# Tuning an antibody Fv against a bacterial phage-related protein

The target was a phage-related protein from bacteria, possibly a single domain of it. The binding site spanned a strand, a short loop and neighbouring helices, with many lysines and arginines among its exposed side chains.

Target sequence: MEQHRKRLYWEGSAKKDFKEFPIDVQKDMGVALFVVQLGGLPDSAKPWKGLGSGVHELVEDHRGDTFRAVYTVRLGDAVHVLHAFQKKSKSGAATPQPDVELIEKRLKAVLARHGAGRRTQ

Starting Fv: VH: QVQLVQSGAEVKKPGASVKVSCKASGYTLTDSYIHWVRQAPGQGLEWMGWIDEANGKTNYAQKVQGRVTMTADTSTSTAYMDLRSLRSDDTAVYYCARESTYVDFDVWGQGTTVTVSS VL: DIVMTQTPLSLSVTPGQPASISCKSSQSLLDYAGEIDLYWYLQKPGQPPQLLIYEASRRASGVPDRFSGSGSGTDFTLKISRVEAEDVGIYYCMQDVESPDTFGQGTKVEIK

Folding the sequences together gives this model.
């Protein structure tokens, strides 16, 4: 059976935000995203609380800063990267509310487009 | 229909400013990037910069850095490009374009001709 | 800045015949997410540019299957299997792997 690789989609500014991360972070997240595209769960992935099943975050620490990419695999053949952002270097700080709201907004938009676009195909 | 509709042609003198608008129509506003690209008469495409509609973050090409301001008004679904201290070599057609994120298409405005002459 | 070099700069094609346009970049367009950040646009006479190809080889919605893109690393090709009158215009490649976004010089395609 041929290994199926899910297509990667970037929501809003997520890809450009990802490209602003340090190069080493981009490399590590890129490898993790490839694992997700193959249907796996990379070591850096954690569930994202409160948005239902199939929403995860990749977490990469780099020189005292934490970088995150939130994605969903809820839509079968696709990986949607909802948001890529840096968390300030203070350990244990909660995710800023604007980032949480953006993730929720983008997930809602993905689900709305998926329902509209896949009806009657 | 998904469209970007730009403001009309402008004729300006050197040293003046121009503000071009770019209004999204036919789709629900999303948080994406609006790029500005210009094309001088008989020339190729030149990228000027982008604005992130969600937060107003911008990135400008070095050639126009210091003379350009890009803004967005999400309540009216309109992006703006303000180019100051105009020179004759700023004469061009100015395009806005939305970077496609999910539906795999790139939407361009119809272009705004800016003529700078004394 | 990444330099994008197109060849030829002008191409005259008999209707129904194939056409091929080369785009070479000064550095790799493969990003760290494993995507090739190479785009092809067509600007028809008197019109804004329109997207033909993204990720080097994927056709944008509504683009006829006579258009195909290929390539990797620094060498990319746009092919039109059978050129039609509506395909006349200037073709541009563009990279978005790093800022600033840069375009090739354009290739003018005409019917002879």
């Amino acid at each position: 059976m041929e290994q199926h690789r899910k297509r990667l989609y970037w929501e809003g500014s997520a890809k450009k935000d990802f490209k602003e991360f340090p190069i080493d972070v981009q490399k590590d997240m890129g490898v993790a995203l490839f694992v997700v595209q193959l249907g796996g769960l990379p070591d850096s992935a954690k569930p994202w609380k409160g948005l239902g099943s199939g929403v995860h975050e990749l977490v990469e620490d780099h020189r005292g800063d934490t970088f995150r990419a939130v994605y969903t695999v809820r839509l079968g053949d696709a990986v949607h990267v909802l948001h890529a952002f840096q968390k300030k270097s203070k350990s244990g700080a909660a995710t800023p509310q604007p980032d949480v709201e953006l993730i929720e907004k983008r997930l809602k938009a993905v689900l709305a487009r998926h329902g509209a676009g896949r009806r009657t195909q | 229909q998904v469209q970007l509709v730009q403001s009309g042609a402008e004729v300006k003198k050197p040293g003046a400013s121009v503000k071009v608008s770019c209004k999204a129509s036919g789709y629900t506003l999303t948080d994406s990037y609006i790029h500005w690209v210009r094309q001088a008469p008989g020339q190729g495409l030149e990228w000027m910069g982008w604005i992130d509609e969600a937060n107003g973050k911008t990135n400008y090409a070095q050639k126009v850095q210091g003379r350009v301001t890009m803004t967005a008004d999400t309540s009216t679904s309109t992006a703006y490009m303000d180019l100051r201290s105009l020179r004759s070599d700023d004469t061009a057609v100015y395009y806005c374009a939305r970077e496609s994120t999910y539906v795999d298409f790139d939407v361009w405005g119809q272009g705004t001709t800016v003529t700078v002459s004394s | 800045d990444i330099v994008m070099t197109q060849t030829p700069l002008s191409l005259s094609v008999t209707p129904g015949q194939p056409a091929s346009i080369s785009c070479k970049s000064s550095q790799s367009l493969l990003d760290y997410a494993g995507e090739i950040d190479l785009y092809w646009y067509l600007q028809k006479p008197g019109q804004p540019p329109q997207l033909l190809i993204y990720e080097a080889s994927r056709r944008a919605s509504g683009v006829p299957d006579r258009f195909s893109g290929s390539g990797s690393g620094t060498d990319f090709t746009l092919k039109i299997s059978r050129v039609e009158a509506e395909d006349v215009g200037i073709y541009y490649c563009m990279q978005d792997v790093e800022s600033p976004d840069t375009f090739g010089q354009g290739t003018k395609v005409e019917i002879k």

All structures and binding outcomes here came from computational prediction, not measurement. Binder residues carry HC (heavy chain) or LC (light chain), and residues without a prefix belong to the target. Numbering is sequential along each chain and follows no antibody scheme. Each variant was built on, and compared with, the best design up to that point, called the working design.

## The heavy chain over Ser13 and Lys16

HC p.Asp31Trp/p.Tyr33Trp/p.Tyr102Leu replaced an aspartate salt-bridged to Arg106, a tyrosine lying against Ser13 and Lys16, and a tyrosine touching Tyr9 and Arg113. The variant was predicted to lose a great deal of affinity and was dropped. HC Trp33 kept the old packing, but HC Trp31 found no stable partner and HC Leu102 only grazed Tyr9. Either loss could have contributed.

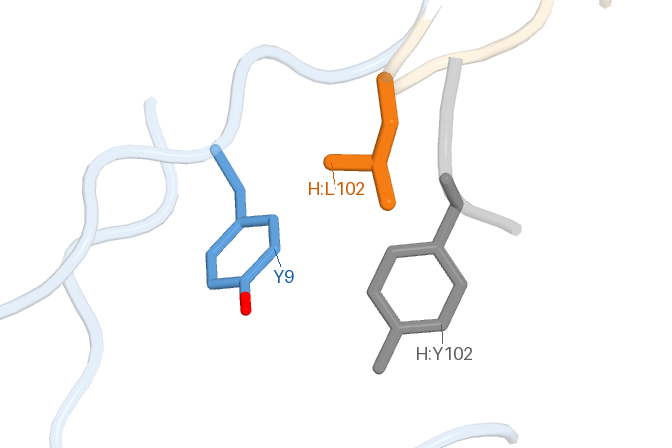
HC p.Tyr102Leu beside Tyr9, with the old binder overlaid on the new pose, the old side chain gray, the new one orange and the target blue. Throughout, dashed lines are the polar contacts of just the one model drawn; the description keeps to bonds found in a majority of the models.

HC p.Tyr33Ala removed the ring that lay against Ser13 and Lys16. All told, this variant was predicted to bind more strongly, and it became the working design. The alanine made no lasting contact, but HC Asp52 now packed against Ser13 and paired with Arg106, while HC Lys57 gained a salt bridge to Asp17. Removing bulk probably let CDR-H2 settle closer to the target.

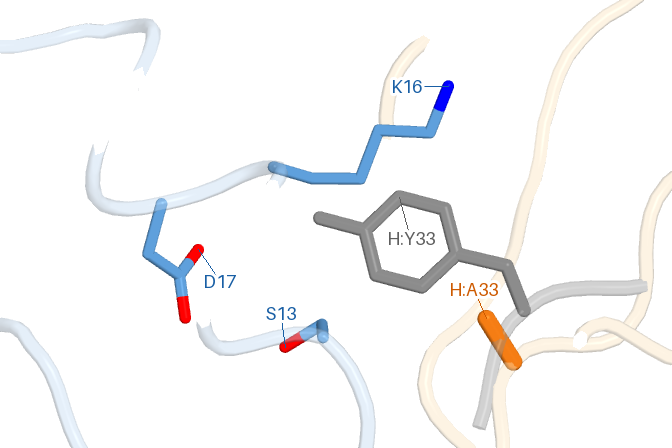
HC p.Tyr33Ala with target Ser13, Lys16 and Asp17.

## The strand around Tyr9 and Trp10, and the CDR-H1 edge

LC p.Glu35Gln neutralized a side chain that hydrogen-bonded to Trp10 and formed a salt bridge with Lys15. The change left predicted affinity about the same and was not kept. Glutamine hydrogen-bonded to Trp10, Lys15 and the Leu8 backbone, which plausibly made up for the lost charge pair.

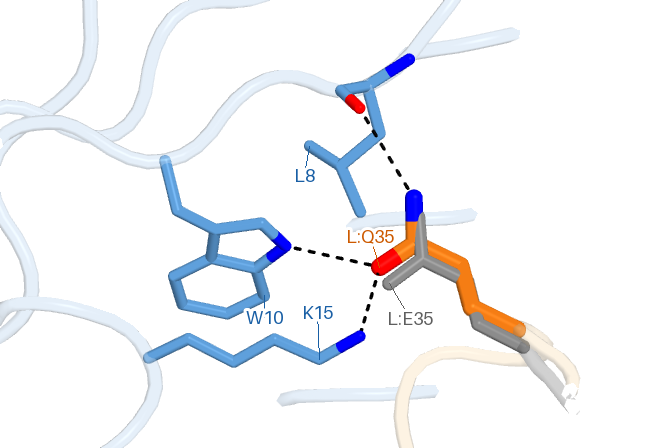
LC p.Glu35Gln with target Leu8, Trp10 and Lys15.

HC p.Tyr102Thr shrank the CDR-H3 residue resting on Tyr9. Judged against the working design, it made no real difference to modelled binding, so the tyrosine stayed. Threonine still reached Tyr9, and HC Thr101 gained a backbone-to-backbone hydrogen bond with Trp10. An aromatic ring appeared dispensable here.

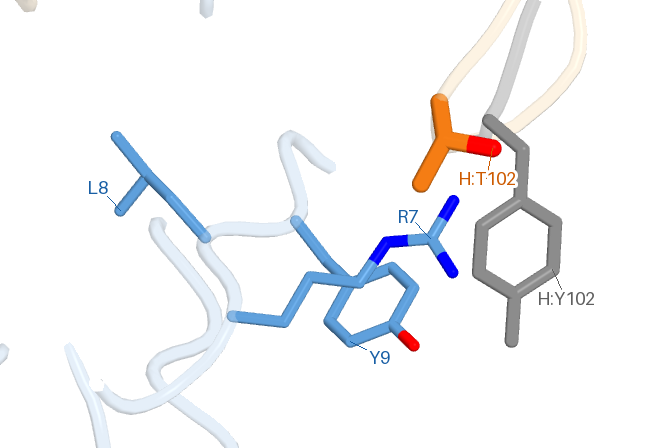
HC p.Tyr102Thr beside target Arg7, Leu8 and Tyr9.

HC p.Thr30Arg/p.Trp50Arg came together with LC p.Glu35Trp. HC Thr30 had brushed Ala109 and Arg113, HC Trp50 had covered Ser13 and Lys16, and LC Glu35 had held Trp10 and Lys15. The takeaway was that predicted binding deteriorated sharply, and the variant was discarded. The complex could not be placed reliably, so no new contacts could be read. Arginine near Lys16 might have been repelled, but no substitution could be singled out.

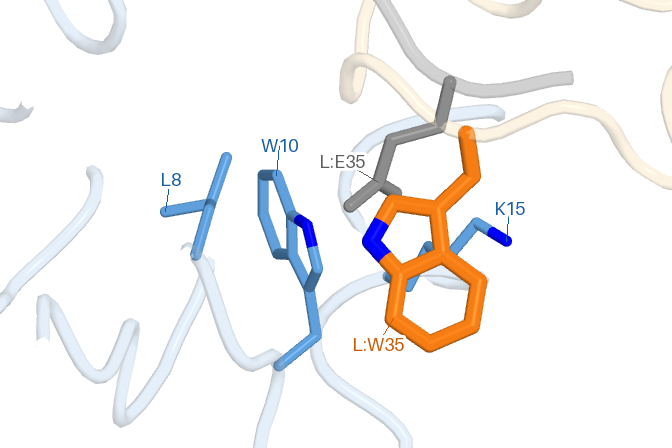
LC p.Glu35Trp with target Leu8, Trp10 and Lys15.

HC p.Leu29Phe enlarged a CDR-H1 residue in marginal contact with Ala109. Its computed binding paralleled that of the working design, which stayed unchanged. Phenylalanine made no consistent target contact, suggesting that this position contributed little to the interface.

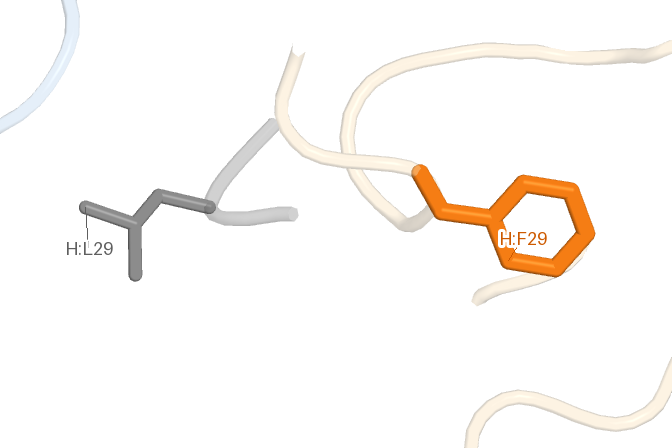
HC p.Leu29Phe, with the old binder overlaid on the new pose and no target residue near enough to draw.

HC p.Asp31Gln/p.Glu99Ser with LC p.Glu35Met removed three acids. HC Asp31 had paired with Arg106, HC Glu99 had leaned on Lys16, and LC Glu35 had engaged Trp10 and Lys15. The variant was expected to lose affinity and was set aside. HC Gln31 only skimmed Gly12, HC Ser99 had no stable partner, and LC Met35 packed against Trp10 without the polar bonds. Giving up so much negative charge against a basic surface was a likely cause, though the individual costs were not separated.

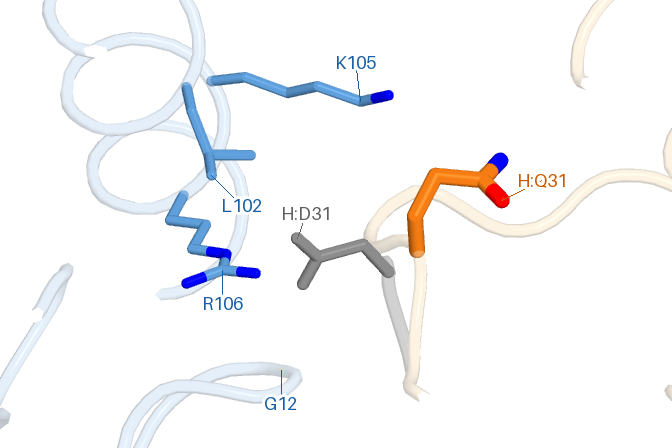
HC p.Asp31Gln with target Gly12, Leu102, Lys105 and Arg106.

## CDR-H2 and CDR-H3 on either side of the target loop

HC p.Asn55Arg lengthened a CDR-H2 residue that scarcely reached Leu102. Overall, the variant bound more strongly in the prediction and became the working design. Arginine formed a salt bridge with Asp17, hydrogen-bonded to Ser13 and lay against Leu102. Those gains apparently outweighed its closeness to the positive Arg106. Even on a largely basic site, a positive side chain could suit a local acidic patch.

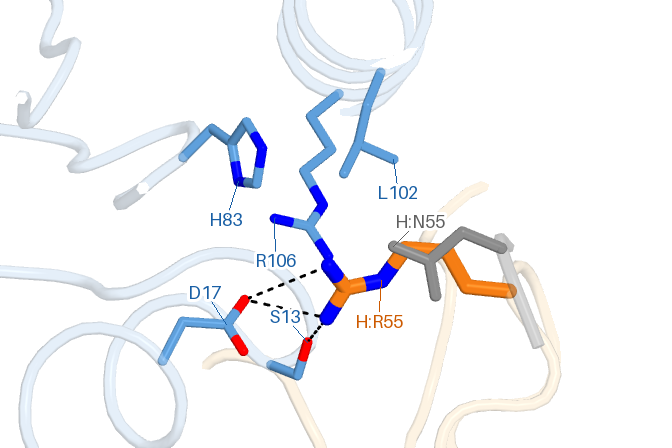
HC p.Asn55Arg among target Ser13, Asp17, His83, Leu102 and Arg106.

HC p.Tyr102Phe took the hydroxyl off the ring resting on Tyr9. This change decreased predicted affinity and was not adopted. Phenylalanine still packed against Tyr9, so the contacts did not explain the drop. Since threonine had been tolerated, a hydroxyl or simply some polarity may have mattered more than the ring.

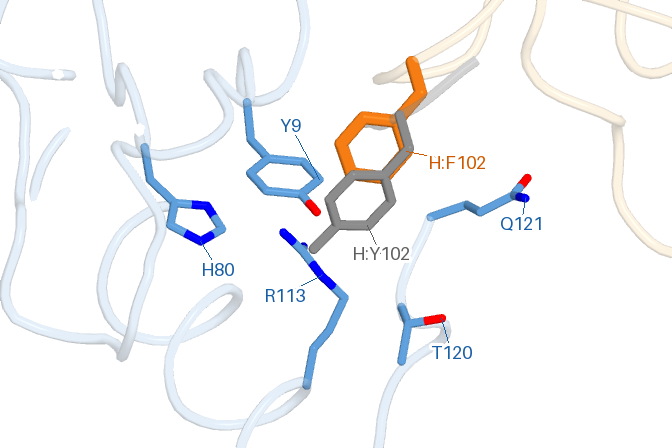
HC p.Tyr102Phe with target residues including Tyr9, His80 and Arg113.

## The light chain around Lys15 and Lys19

LC p.Tyr32Ser/p.Asp96Glu/p.Val97Gln altered two loops. LC Tyr32 had stretched across Ile23, Gln26 and Lys27, LC Asp96 had made a backbone hydrogen bond to Lys19, and LC Val97 had lightly touched that lysine. Relative to the working design, modelled binding was greatly diminished, and the variant was dropped.

LC Ser32 touched Phe18 and Gln26, LC Glu96 added a salt bridge to Lys16, and LC Gln97 hydrogen-bonded to Lys19. Elsewhere, LC Asp31 paired with Lys19, while HC Thr101 lost a hydrogen bond to Glu11. The extra polar contacts may have been a poor trade for the tyrosine's broad packing, although that substitution was never tested alone.

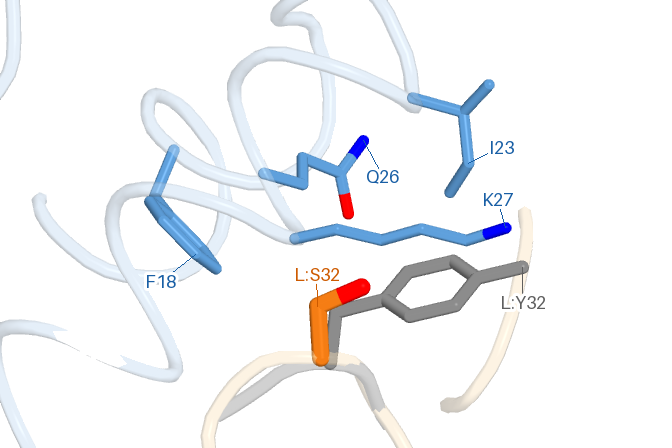
LC p.Tyr32Ser with target Phe18, Ile23, Gln26 and Lys27.

LC p.Glu35Gln was tried again, now alongside HC Arg55, with the glutamate still holding Trp10 and Lys15. In short, predicted binding held steady, and glutamate stayed. Glutamine again hydrogen-bonded to both residues and the Leu8 backbone. LC Glu55 gained a salt bridge to Arg7, while LC Asp31 stopped packing against Lys19. Neutral hydrogen bonding again seemed sufficient.

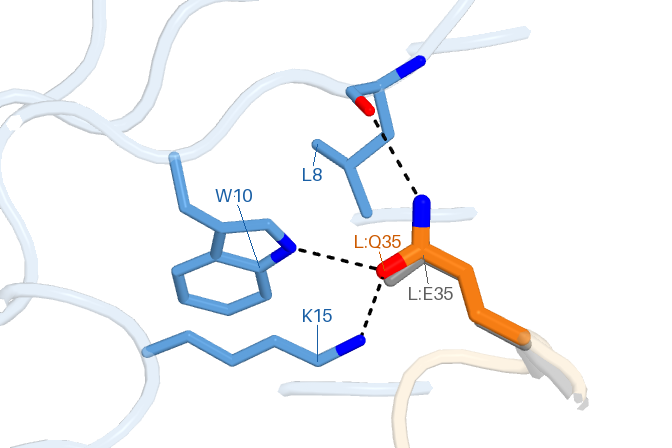
LC p.Glu35Gln beside target Leu8, Trp10 and Lys15.

LC p.Glu35Arg reversed the charge of that same partner of Trp10 and Lys15. In computed binding it underperformed the working design, and it was not kept. Arginine packed against Leu8 and bonded to its backbone, but sat close to the positive Lys15. New bonds formed elsewhere to Arg5, Arg7 and Gln37, yet LC Asp31 lost its contacts with Lys15 and Lys19, and LC Ala33 came off Trp10. Repulsion from Lys15 probably shifted CDR-L1.

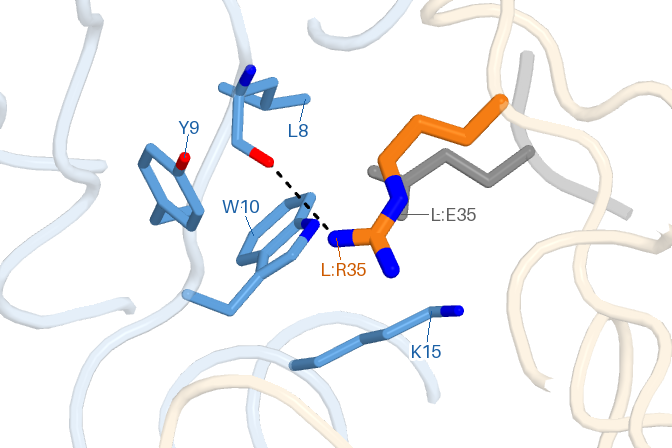
LC p.Glu35Arg with target Leu8, Tyr9, Trp10 and Lys15.

## Trp10 and the flanking helices

HC p.Lys57Arg was combined with LC p.Tyr32Trp/p.Ala33Asn. HC Lys57 had bridged Asp17 and Glu20, LC Tyr32 had covered Ile23, Gln26 and Lys27, and LC Ala33 had rested on Trp10. The variant was predicted to lose much of its affinity and was discarded. Its placement was too uncertain to assign contacts. A larger ring or a polar amide beside Trp10 may have fitted poorly, but the cause remained unresolved.

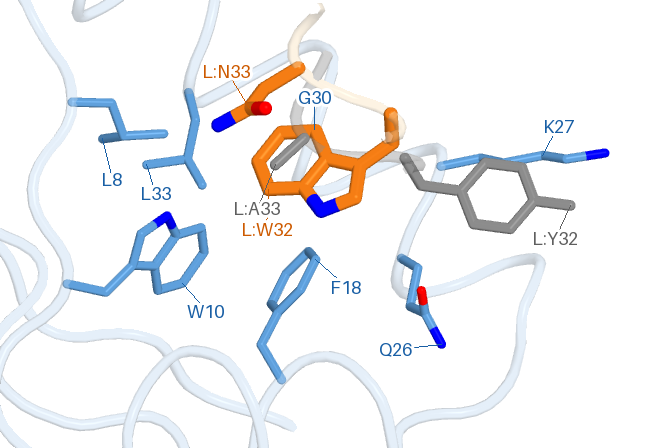
LC p.Tyr32Trp/p.Ala33Asn with target residues including Trp10, Phe18, Gln26 and Lys27.

HC p.Tyr102Thr/p.Val103Gly was combined with LC p.Ala33Val. HC Tyr102 had rested on Tyr9, HC Val103 had lacked a stable contact, and LC Ala33 had touched Trp10. All told, the variant was predicted to bind more strongly, and all three substitutions entered the working design.

LC Val33 nestled against Leu8, Trp10 and Phe18, HC Thr102 kept Tyr9, and HC Gly103 just brushed Lys15. HC Thr101 traded its Glu11 contacts for packing and a backbone hydrogen bond with Trp10. HC Asp31 gained a salt bridge to Lys105, while LC Asp31 lost one to Lys15. Fuller coverage of the hydrophobic patch was a plausible explanation, given that HC p.Tyr102Thr alone had been neutral, but the glycine or the combination could also have been responsible.

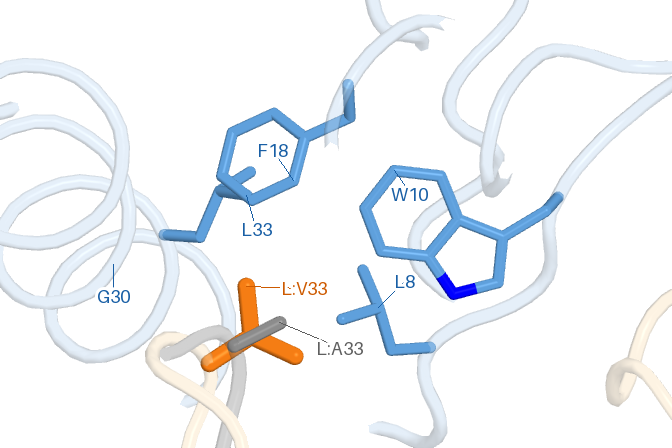
LC p.Ala33Val with target Leu8, Trp10, Phe18, Gly30 and Leu33.

LC p.Tyr39Gln replaced a tyrosine hydrogen-bonded to Lys15. The change did not appreciably alter expected affinity and was not carried forward. Glutamine made no lasting contact, but the HC Thr102 backbone picked up Lys15 and HC Arg55 packed against Asp17, perhaps compensating.

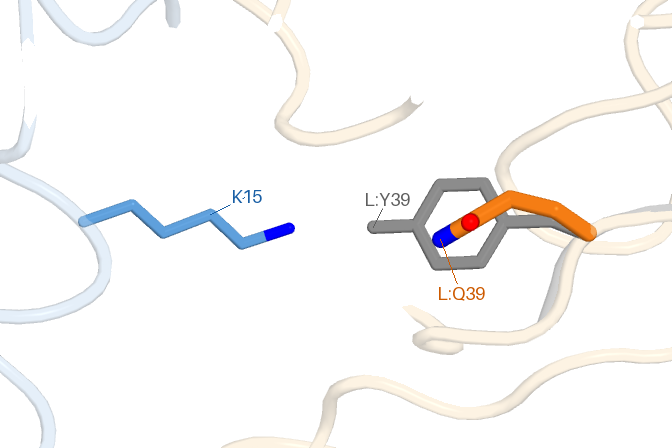
LC p.Tyr39Gln beside target Lys15.

HC p.Ala54Glu/p.Thr101Asp came with LC p.Asp37Asn. HC Ala54 had grazed Leu102, HC Thr101 had lain along Tyr9 and Trp10 with a backbone bond to the latter, and LC Asp37 had bridged Lys15 and Lys19. Judged against the working design, predicted binding was essentially unchanged, and none of the three was kept.

HC Glu54 packed against Leu102 and Lys105, forming a salt bridge with the lysine as HC Asp31 lost its own. HC Asp101 kept the backbone bond and paired with Arg113, but sat near the negative Glu11. LC Asn37 held both lysines through hydrogen bonds alone. The gains and losses probably cancelled.

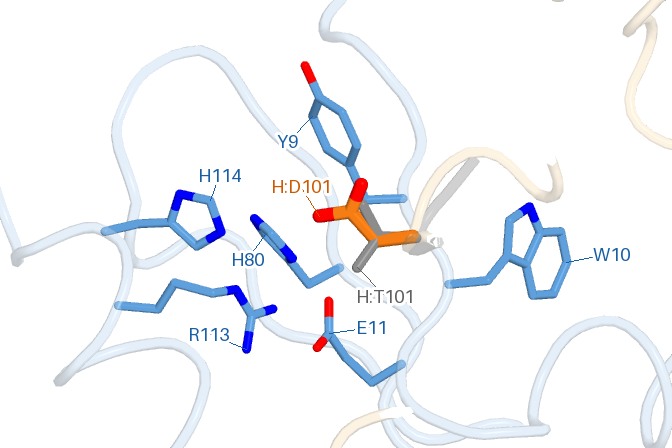
HC p.Thr101Asp with target residues including Tyr9, Trp10, Glu11 and Arg113.

## The whole interface

The best design overall carried HC p.Tyr33Ala/p.Asn55Arg/p.Tyr102Thr/p.Val103Gly and LC p.Ala33Val. It was predicted to bind far better than the start, with a confidently modelled interface.

Final Fv: VH: QVQLVQSGAEVKKPGASVKVSCKASGYTLTDSAIHWVRQAPGQGLEWMGWIDEARGKTNYAQKVQGRVTMTADTSTSTAYMDLRSLRSDDTAVYYCARESTTGDFDVWGQGTTVTVSS VL: DIVMTQTPLSLSVTPGQPASISCKSSQSLLDYVGEIDLYWYLQKPGQPPQLLIYEASRRASGVPDRFSGSGSGTDFTLKISRVEAEDVGIYYCMQDVESPDTFGQGTKVEIK

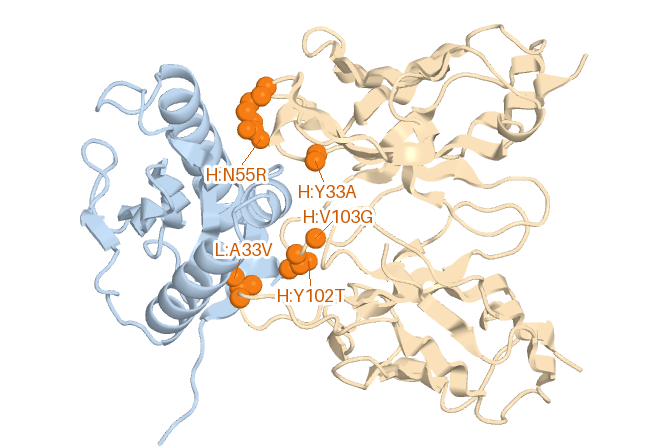
The final complex, with the target pale blue, the binder pale orange and the side chains that differ from the start as orange spheres.

The predictions favored charges matched patch by patch. Acids at LC 31, LC 37 and LC 96 surrounded Lys15, Lys16 and Lys19, and acids at HC 31 and HC 52 met Lys105 and Arg106. HC Arg55 and HC Lys57 supplied positive charge to the Asp17 and Glu20 patch. LC 35 accepted glutamate or glutamine.

For packing, they favored a small residue at HC 33, with HC Trp50 retained over Ser13 and Lys16. The best combination also placed a compact hydrophobic residue at LC 33 against Leu8, Trp10 and Phe18, kept LC Tyr32 across Ile23, Gln26 and Lys27, and bonded the HC 101 backbone to Trp10. HC 102 worked as tyrosine or threonine.

The clearest things to avoid were arginine at LC 35 and phenylalanine at HC 102. Removing several acids at once, or replacing HC Trp50 or LC Tyr32, also went with weaker predicted binding, though only in variants carrying several substitutions.